# An antibody Fv against a Bacteroidota (2Fe-2S) ferredoxin domain-containing protein

Target: MEKINVKICVGTMCYVMGGAELRDVIESLPQNILEHLNVSYSPCLGCGKGEQAPPFIEVNGKRIAGVSKNSLIQIVKEEVRNVI

Starting heavy (HC) and light (LC) chains, each numbered sequentially: VH: EVQLQESGPSLVKPSQTLSLTCSVTGDSVSSDVWSWIRKFPGNKLEYMGYITYDGRTGYHPSLKSRISITRDTSKNQHYLQLSSVTTEDTATYYCANLEDGYWGEGTLVTVSA VL: DIVLTQSPATLSVTPGDSVSLSCRASQSIRFILHWYQQKSHESPRLLIKYANMLESGIPSRFSGSGSGTDFTLSINSVETEDFGMYFCQQENRLPFTFGGGTKLEIK

Predicted starting complex, target first:
């Protein structure tokens, strides 16, 4: 079974712009979702000022901007649904 | 390259407001978040708070009632105000861009009658 | 608040020795731990971000490891310019906190 790679951006900018919750949210997802994920953390390497709003994640290499607690849950659930 | 320099009075009396300026010069940073950190006698470091490019702030809970961080984008300056100081606020104060690892030289502020 | 406990408080070595400095967090901080060097009368110098990412311009004799609560800064073959204070810092949760420091001094 191919797992979904989810990378949470943990730079200072991502933290202060609403990303602080994302690392807790992803880790507290139900086990039946978590078992399909490879969760990793990556620094925010200067994410481009003003172009897209932090916080950022990557899902299977695709960068997604402006991620909230609720949109993170929705994105991950949708990706898991697509591989089951 | 980015350079940061703290400035302000080196001596402040108890109950007064400590006011410092951070002046930023040089090229660009990868993260427009600016922080204040202080180092107490005895080498204890304390993160005080930050301000973002769009003016959001976050403060250390123990300082929240006394601290204000502001910015003047046109001057490339960020400001720290700490009210009602006591001798326990004696420290070297730094401004920093933590994401890129840029720190100012630090300025010693002594609170003494 | 997340407490970072650094040990030892002082480490006395001869140039050429290899050393390891410890930082332990009171709760998981994932990988969001940074290491700084501070020499007398200087500002802190960032060495390592996110536990193991060596900053540009920092000698390769410095390395970091660990995750969760236990972290290590290693210096392979200490040079005379390496003596000074070393601090760990977490950015996993506000308030961001620093360790109490390890003094690396000449034996």
């Amino acid at each position: 079974m191919e797992k979904i790679n989810v990378k949470i951006c943990v730079g200072t900018m991502c933290y202060v712009m609403g990303g602080a919750e994302l690392r807790d949210v992803i880790e507290s997802l139900p086990q039946n979702i978590l078992e399909h994920l490879n969760v990793s953390y990556s620094p925010c390497l200067g994410c481009g000022k003003g172009e897209q709003a932090p916080p950022f994640i990557e899902v299977n290499g695709k960068r997604i901007a402006g991620v909230s607690k609720n949109s993170l849950i929705q994105i991950v659930k949708e990706e898991v649904r697509n591989v089951i | 390259e980015v350079q940061l320099q703290e400035s302000g009075p080196s001596l402040v009396k108890p109950s007064q407001t400590l006011s410092l300026t951070c002046s930023v010069t040089g090229d660009s940073v990868s993260s427009d978040v600016w922080s204040w950190i202080r180092k107490f006698p005895g080498n204890k470091l304390e993160y005080m708070g930050y301000i973002t490019y769009d003016g959001r702030t976050g403060y250390h809970p123990s300082l929240k009632s006394r601290i204000s961080i502001t910015r003047d984008t046109s001057k490339n300056q960020h400001y720290l105000q700490l009210s009602s100081v006591t001798t326990e606020d004696t420290a070297t104060y730094y401004c920093a861009n933590l994401e890129d690892g840029y720190w100012g030289e630090g300025t010693l502020v002594t609170v003494s009658a | 608040d997340i407490v970072l406990t650094q040990s030892p408080a002082t480490l006395s070595v001869t140039p050429g020795d290899s050393v390891s400095l410890s930082c332990r967090a009171s709760q998981s901080i994932r990988f969001i731990l940074h290491w700084y060097q501070q020499k007398s009368h200087e500002s802190p110098r960032l060495l390592i971000k996110y536990a193991n990412m060596l900053e540009s311009g920092i000698p390769s004799r410095f390395s970091g490891s660990g995750s969760g609560t236990d972290f290590t800064l290693s210096i392979n073959s200490v040079e005379t310019e390496d003596f000074g204070m070393y601090f760990c810092q977490q950015e996993n949760r506000l308030p961001f906190t620093f360790g109490g420091g390890t003094k690396l001094e000449i034996k």

All structures and binding effects here are computed predictions, with nothing measured in the laboratory.

## The heavy-chain loops and the Val10 contact

HC Ser31, in CDR-H1, only grazes target Met13. Is the Ser31Arg variant predicted to bind more weakly or more strongly than the starting design? More strongly, the prediction says, and the mutation is kept. Arg31 packs against target Gly48 and Ala53 and hydrogen-bonds to the backbone of Gly48, Gly50 and Glu51. Its reach probably helps, although hydrogen bonds also shift elsewhere, with LC Asn92 gaining one to target Arg23.

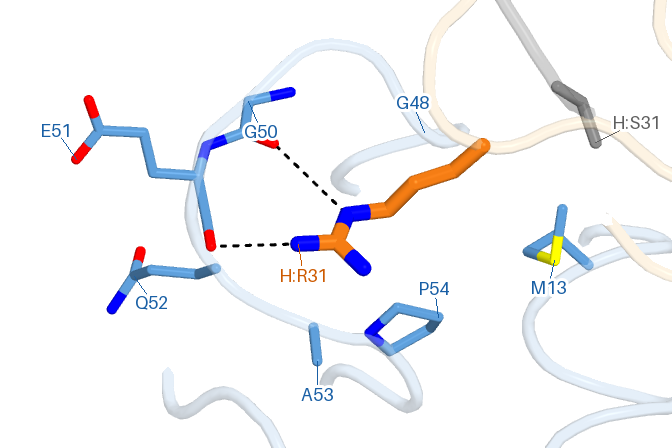
HC Ser31Arg near target Met13 and the Gly48 to Pro54 stretch, with the old side chain overlaid in gray, the new one orange and the target blue. Throughout, dashed lines are the polar contacts of just the one model drawn; the description keeps to bonds found in a majority of the models.

HC Asp100, in CDR-H3, lightly brushes target Lys49. Does the Asp100Ser variant lose affinity? No, predicted affinity is preserved. Ser100 makes no steady contact, suggesting that the acid contributes little here. The best design so far keeps Asp100.

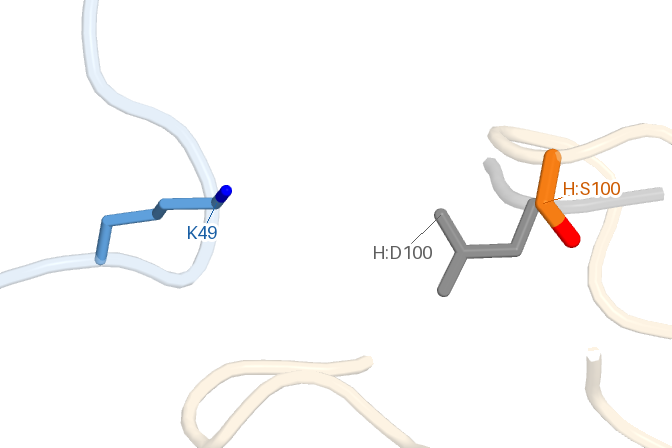
HC Asp100Ser near target Lys49.

LC Ile32, in CDR-L1, packs against target Val10. Does Ile32Phe make the Fv a weaker binder? Yes, it is predicted to be weaker, so Ile32 stays. The ring touches both Val10 and target Arg23, while LC Asn92 loses its hydrogen bond to that arginine. The added bulk may disturb a useful polar contact.

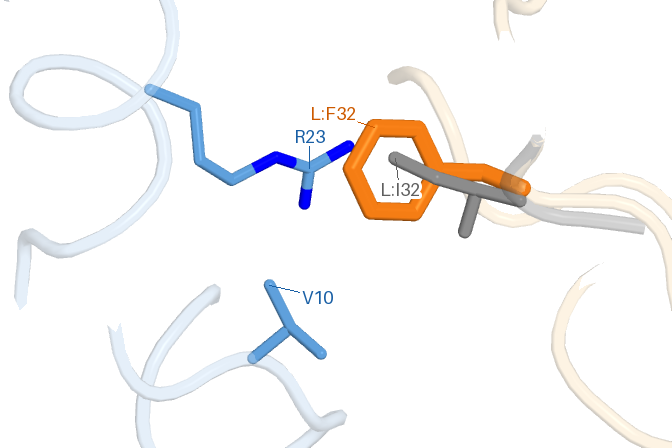
LC Ile32Phe with target Val10 and Arg23.

## Around target Thr12, Met13 and Tyr15

HC Asp32, in CDR-H1, skims target Met13, and LC Arg93, in CDR-L3, skims target Tyr15. Does combining Asp32Lys with Arg93Glu reduce binding? No, modelled binding holds, and neither is adopted. Lys32 packs on Met13 and Glu93 remains peripheral, while HC Arg31 loses much of its contact with the target loop. Gains and losses may cancel.

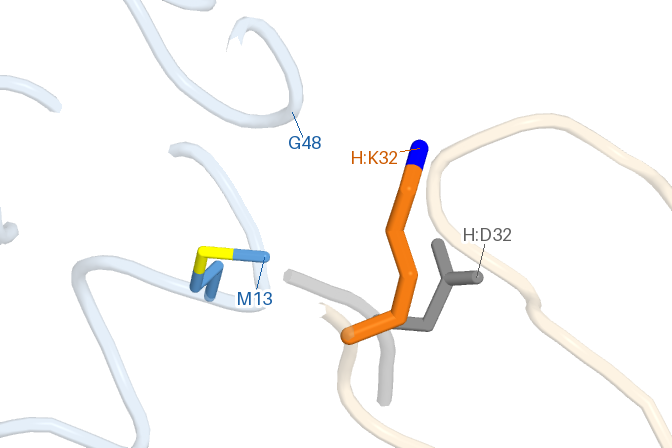
HC Asp32Lys with target Met13 and Gly48.

In CDR-H2, HC Thr52 lies at the edge of target Val16 and Met17, and HC Tyr53 packs on Met13 and Met17. Could Thr52Asn with Tyr53Phe give a tighter hold? No, a looser hold is expected, and the pair is dropped. Asn52 stays marginal and Phe53 additionally reaches target Pro54, while HC Arg31 loses loop contacts. The previous variant lost those without penalty, so the contacts leave this decline unexplained.

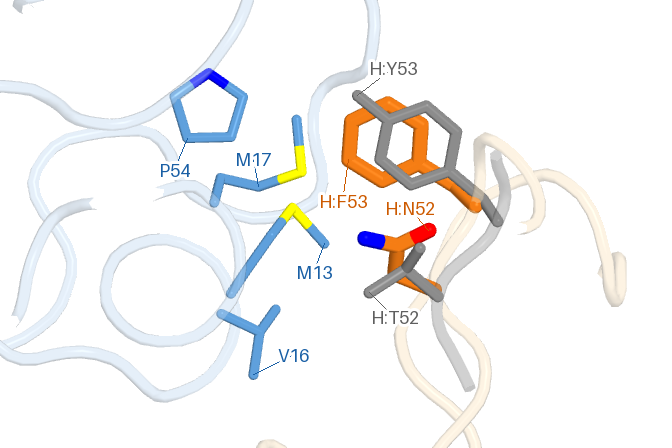
HC Thr52Asn and Tyr53Phe with target Met13, Val16, Met17 and Pro54.

LC Leu94, in CDR-L3, packs on target Tyr15 and hydrogen-bonds to it through its own backbone. Would the Leu94Ile variant be expected to bind more weakly or more strongly than the best design so far? Probably neither, as the predictions are roughly equal. Isoleucine keeps both interactions, as suits a hydrophobic residue of the same size. Leu94 remains.

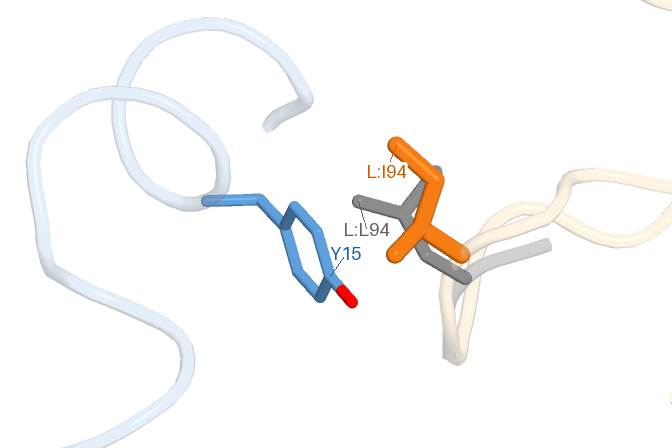
LC Leu94Ile against target Tyr15.

HC Glu99, in CDR-H3, packs on target Gly11 and Thr12 and hydrogen-bonds to the backbone of Thr12 and Met13. Does a variant pairing Glu99Asp with LC Leu94Glu, at the Tyr15 contact, lose affinity? No, computed affinity is about the same, and neither is kept. The shorter Asp99 retains the backbone bonds and adds one to the Thr12 side chain, so either acid seems to serve. Glu94 still packs on Tyr15, and its backbone bond survives.

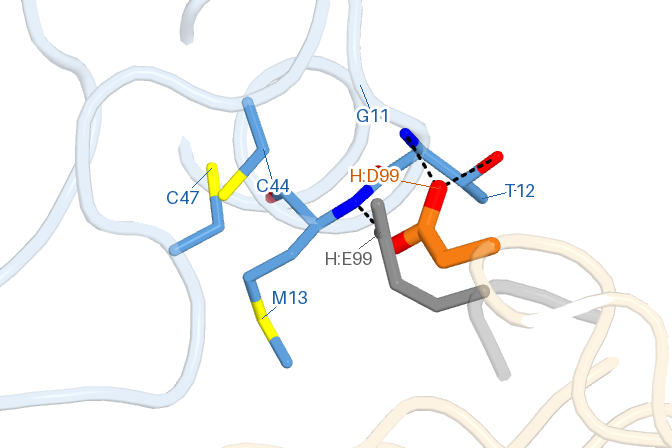
HC Glu99Asp with target Gly11, Thr12, Met13, Cys44 and Cys47.

HC Asp32 hardly meets target Met13, and HC Gly101, in CDR-H3, has no steady contact. Do Asp32Asn and Gly101Asp make a weaker binder? No, predicted binding is unchanged, and the original residues stay. Asn32 remains marginal and Asp101 finds no partner, so both probably lie outside the working interface.

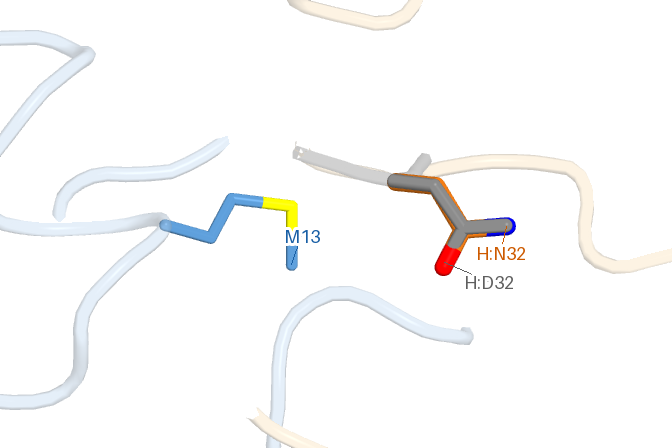
HC Asp32Asn near target Met13.

## Around target Val10, Arg23 and Pro43

HC Thr52 borders target Val16 and Met17, while LC Ile32 rests on target Val10. Does Thr52Arg with Ile32Tyr reduce binding? Yes, predicted binding falls sharply, and both are discarded. The complex cannot be placed with confidence, so no new contacts can be read. Crowding at LC position 32 would fit the phenylalanine result, but the long, charged Arg52 could also be responsible.

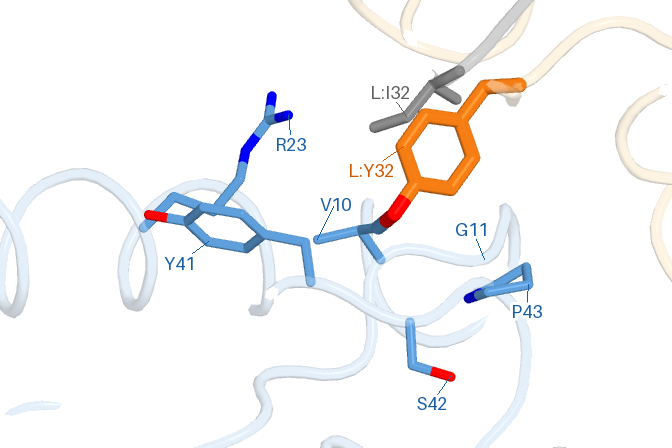
LC Ile32Tyr with target Val10, Arg23, Tyr41 and Pro43.

HC Ser30, in CDR-H1, hydrogen-bonds to the backbone of target Gly48, and LC Tyr50, in CDR-L2, packs on target Val10 and Pro43. Could Ser30Asp with Tyr50Ser tighten the hold? No, the modelled hold stays similar, and neither is retained. Asp30 loses contact, Ser50 only grazes its neighbours, and HC Arg31 loses loop contacts. New packing by HC Val33 and Thr52 on target Val16, and by LC Ile32 on target Arg23, may compensate.

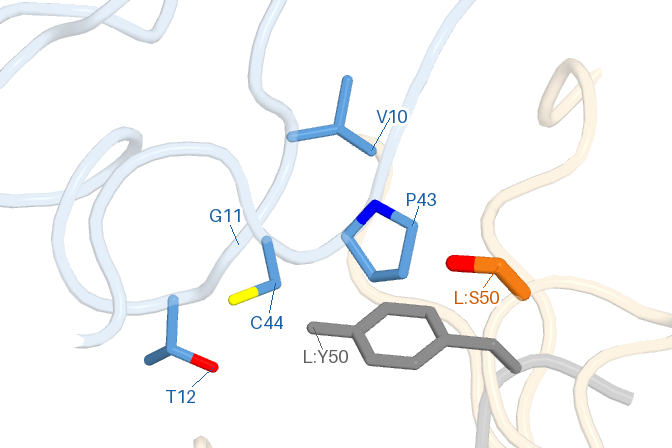
LC Tyr50Ser with target Val10, Thr12 and Pro43.

In CDR-L3, LC Asn92 hydrogen-bonds to target Arg23 through both backbone and side chain, and LC Arg93 brushes target Tyr15. Is the variant with Asn92Arg and Arg93Phe predicted to bind more weakly or more strongly? More weakly, the prediction indicates, so the pair is set aside. Arg92 makes a backbone hydrogen bond to Tyr15 instead, and Phe93 stays peripheral. Losing the Arg23 bonds is a plausible cause, though neither mutation is tested alone.

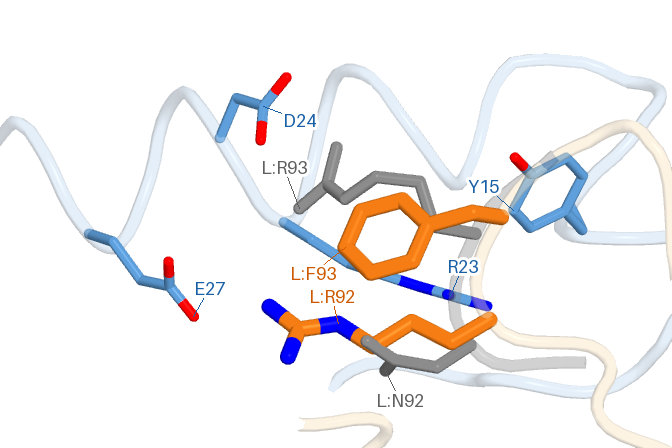
LC Asn92Arg and Arg93Phe with target Tyr15, Arg23, Asp24 and Glu27.

HC Tyr53 packs on target Met13 and Met17. LC Arg30, in CDR-L1, packs on target Tyr41 and the like-charged Arg23, and forms a salt bridge with Glu27. Does the variant with Tyr53Ile and Arg30Lys lose affinity? No, it gains predicted affinity and becomes the best design so far. Ile53 keeps both methionines and adds target Pro54. Lys30 keeps Tyr41 and stays near Arg23 without packing on it, but lacks the salt bridge in this model.

Better hydrophobic fit or less crowding of positive charges may help, but the credit cannot be divided. Reaching Pro54 is no guarantee, since Phe53 does so too. HC Arg31 again loses loop contacts, which suggests they are dispensable.

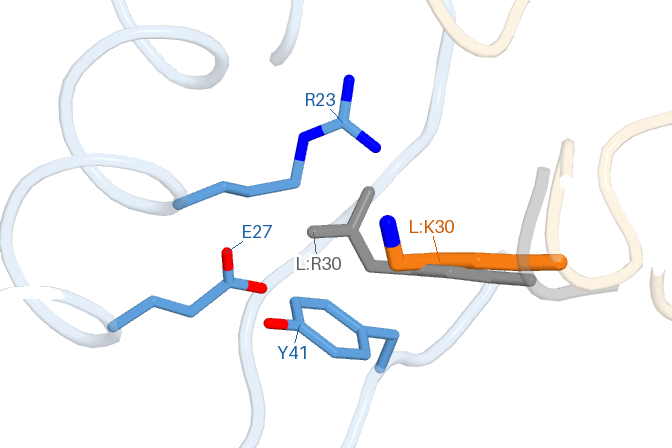
LC Arg30Lys with target Arg23, Glu27 and Tyr41.

## The light chain at target Tyr15 and Pro43

LC Phe96, in CDR-L3, packs on target Tyr15. Does Phe96Trp make a weaker binder? No, a stronger one is predicted, and the mutation is carried forward. Trp96 covers target Thr12 and Val16 as well as Tyr15, so the larger ring probably fills spare room against this helix.

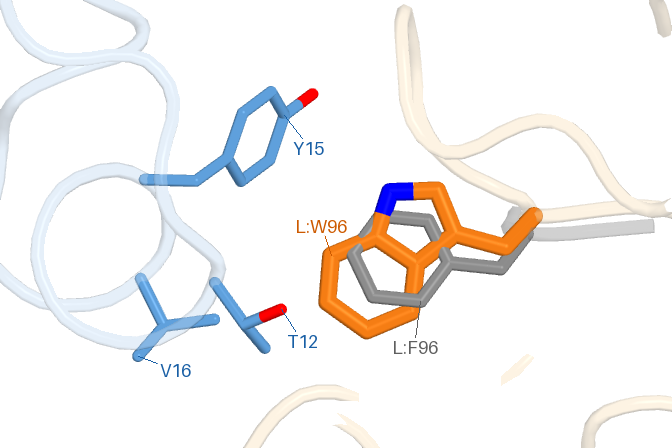
LC Phe96Trp with target Thr12, Tyr15 and Val16.

LC Tyr50 now packs on target Pro43. Does Tyr50Glu reduce binding? Yes, computed binding drops a great deal, and Tyr50 stays. Glu50 still touches Pro43, so the contacts alone do not explain the drop. Serine was tolerated here in an earlier paired variant, which points to the cost of placing a charge against a nonpolar patch more than to losing the ring.

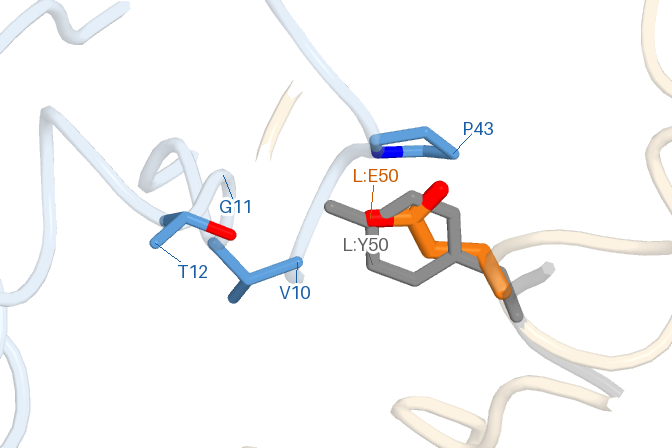
LC Tyr50Glu with target Val10, Thr12 and Pro43.

LC Lys49, in the framework, has no steady target contact, while LC Leu94 packs on and hydrogen-bonds to target Tyr15. Could Lys49Tyr with Leu94Ala give a tighter hold? No, the predicted hold is looser, and both are rejected. Tyr49 finds no partner, and Ala94 keeps both kinds of contact. Alanine may cover Tyr15 less well than leucine, isoleucine or glutamate, but an indirect framework effect is also possible.

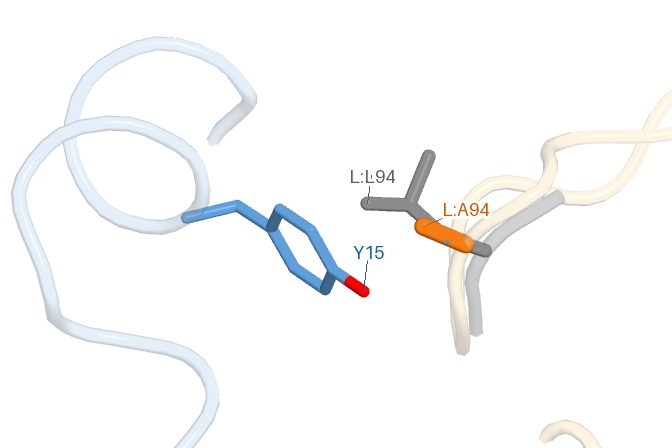
LC Leu94Ala against target Tyr15.

## The whole interface

The best design overall carries HC Ser31Arg and Tyr53Ile with LC Arg30Lys and Phe96Trp. It is predicted to bind far better than the start, with a confidently modelled interface.

Final sequences: VH: EVQLQESGPSLVKPSQTLSLTCSVTGDSVSRDVWSWIRKFPGNKLEYMGYITIDGRTGYHPSLKSRISITRDTSKNQHYLQLSSVTTEDTATYYCANLEDGYWGEGTLVTVSA VL: DIVLTQSPATLSVTPGDSVSLSCRASQSIKFILHWYQQKSHESPRLLIKYANMLESGIPSRFSGSGSGTDFTLSINSVETEDFGMYFCQQENRLPWTFGGGTKLEIK

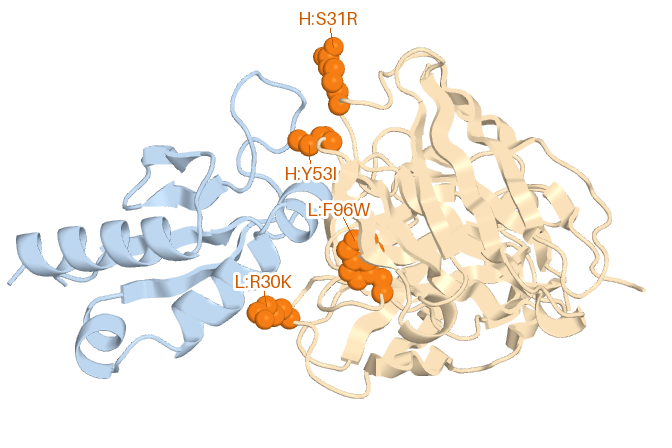
The final complex, with the target pale blue, the binder pale orange and the mutated side chains as orange spheres.

The predictions favor hydrophobic coverage of the target helix carrying Thr12, Met13, Tyr15, Val16 and Met17. That means tryptophan at LC 96, a medium-sized side chain at LC 94, and packing from HC Val33, Tyr50 and Ile53. An acid at HC 99 suits the backbone at the helix's start. Arginine is favored over serine at HC 31, although its loop contacts do not persist.

Across target Val10, Tyr41 and Pro43, the predictions favor LC Phe31, a compact Ile32 and an uncharged residue at LC 50. LC Asn92 supplies hydrogen bonds to target Arg23, and LC Lys30, adopted together with HC Ile53, forms a salt bridge with target Glu27 in the final model.

The clearest things to avoid are glutamate at LC 50 and an aromatic ring at LC 32. Replacing HC Thr52, putting arginine at LC 92 and shrinking LC 94 to alanine also look risky, though each is seen only alongside another mutation.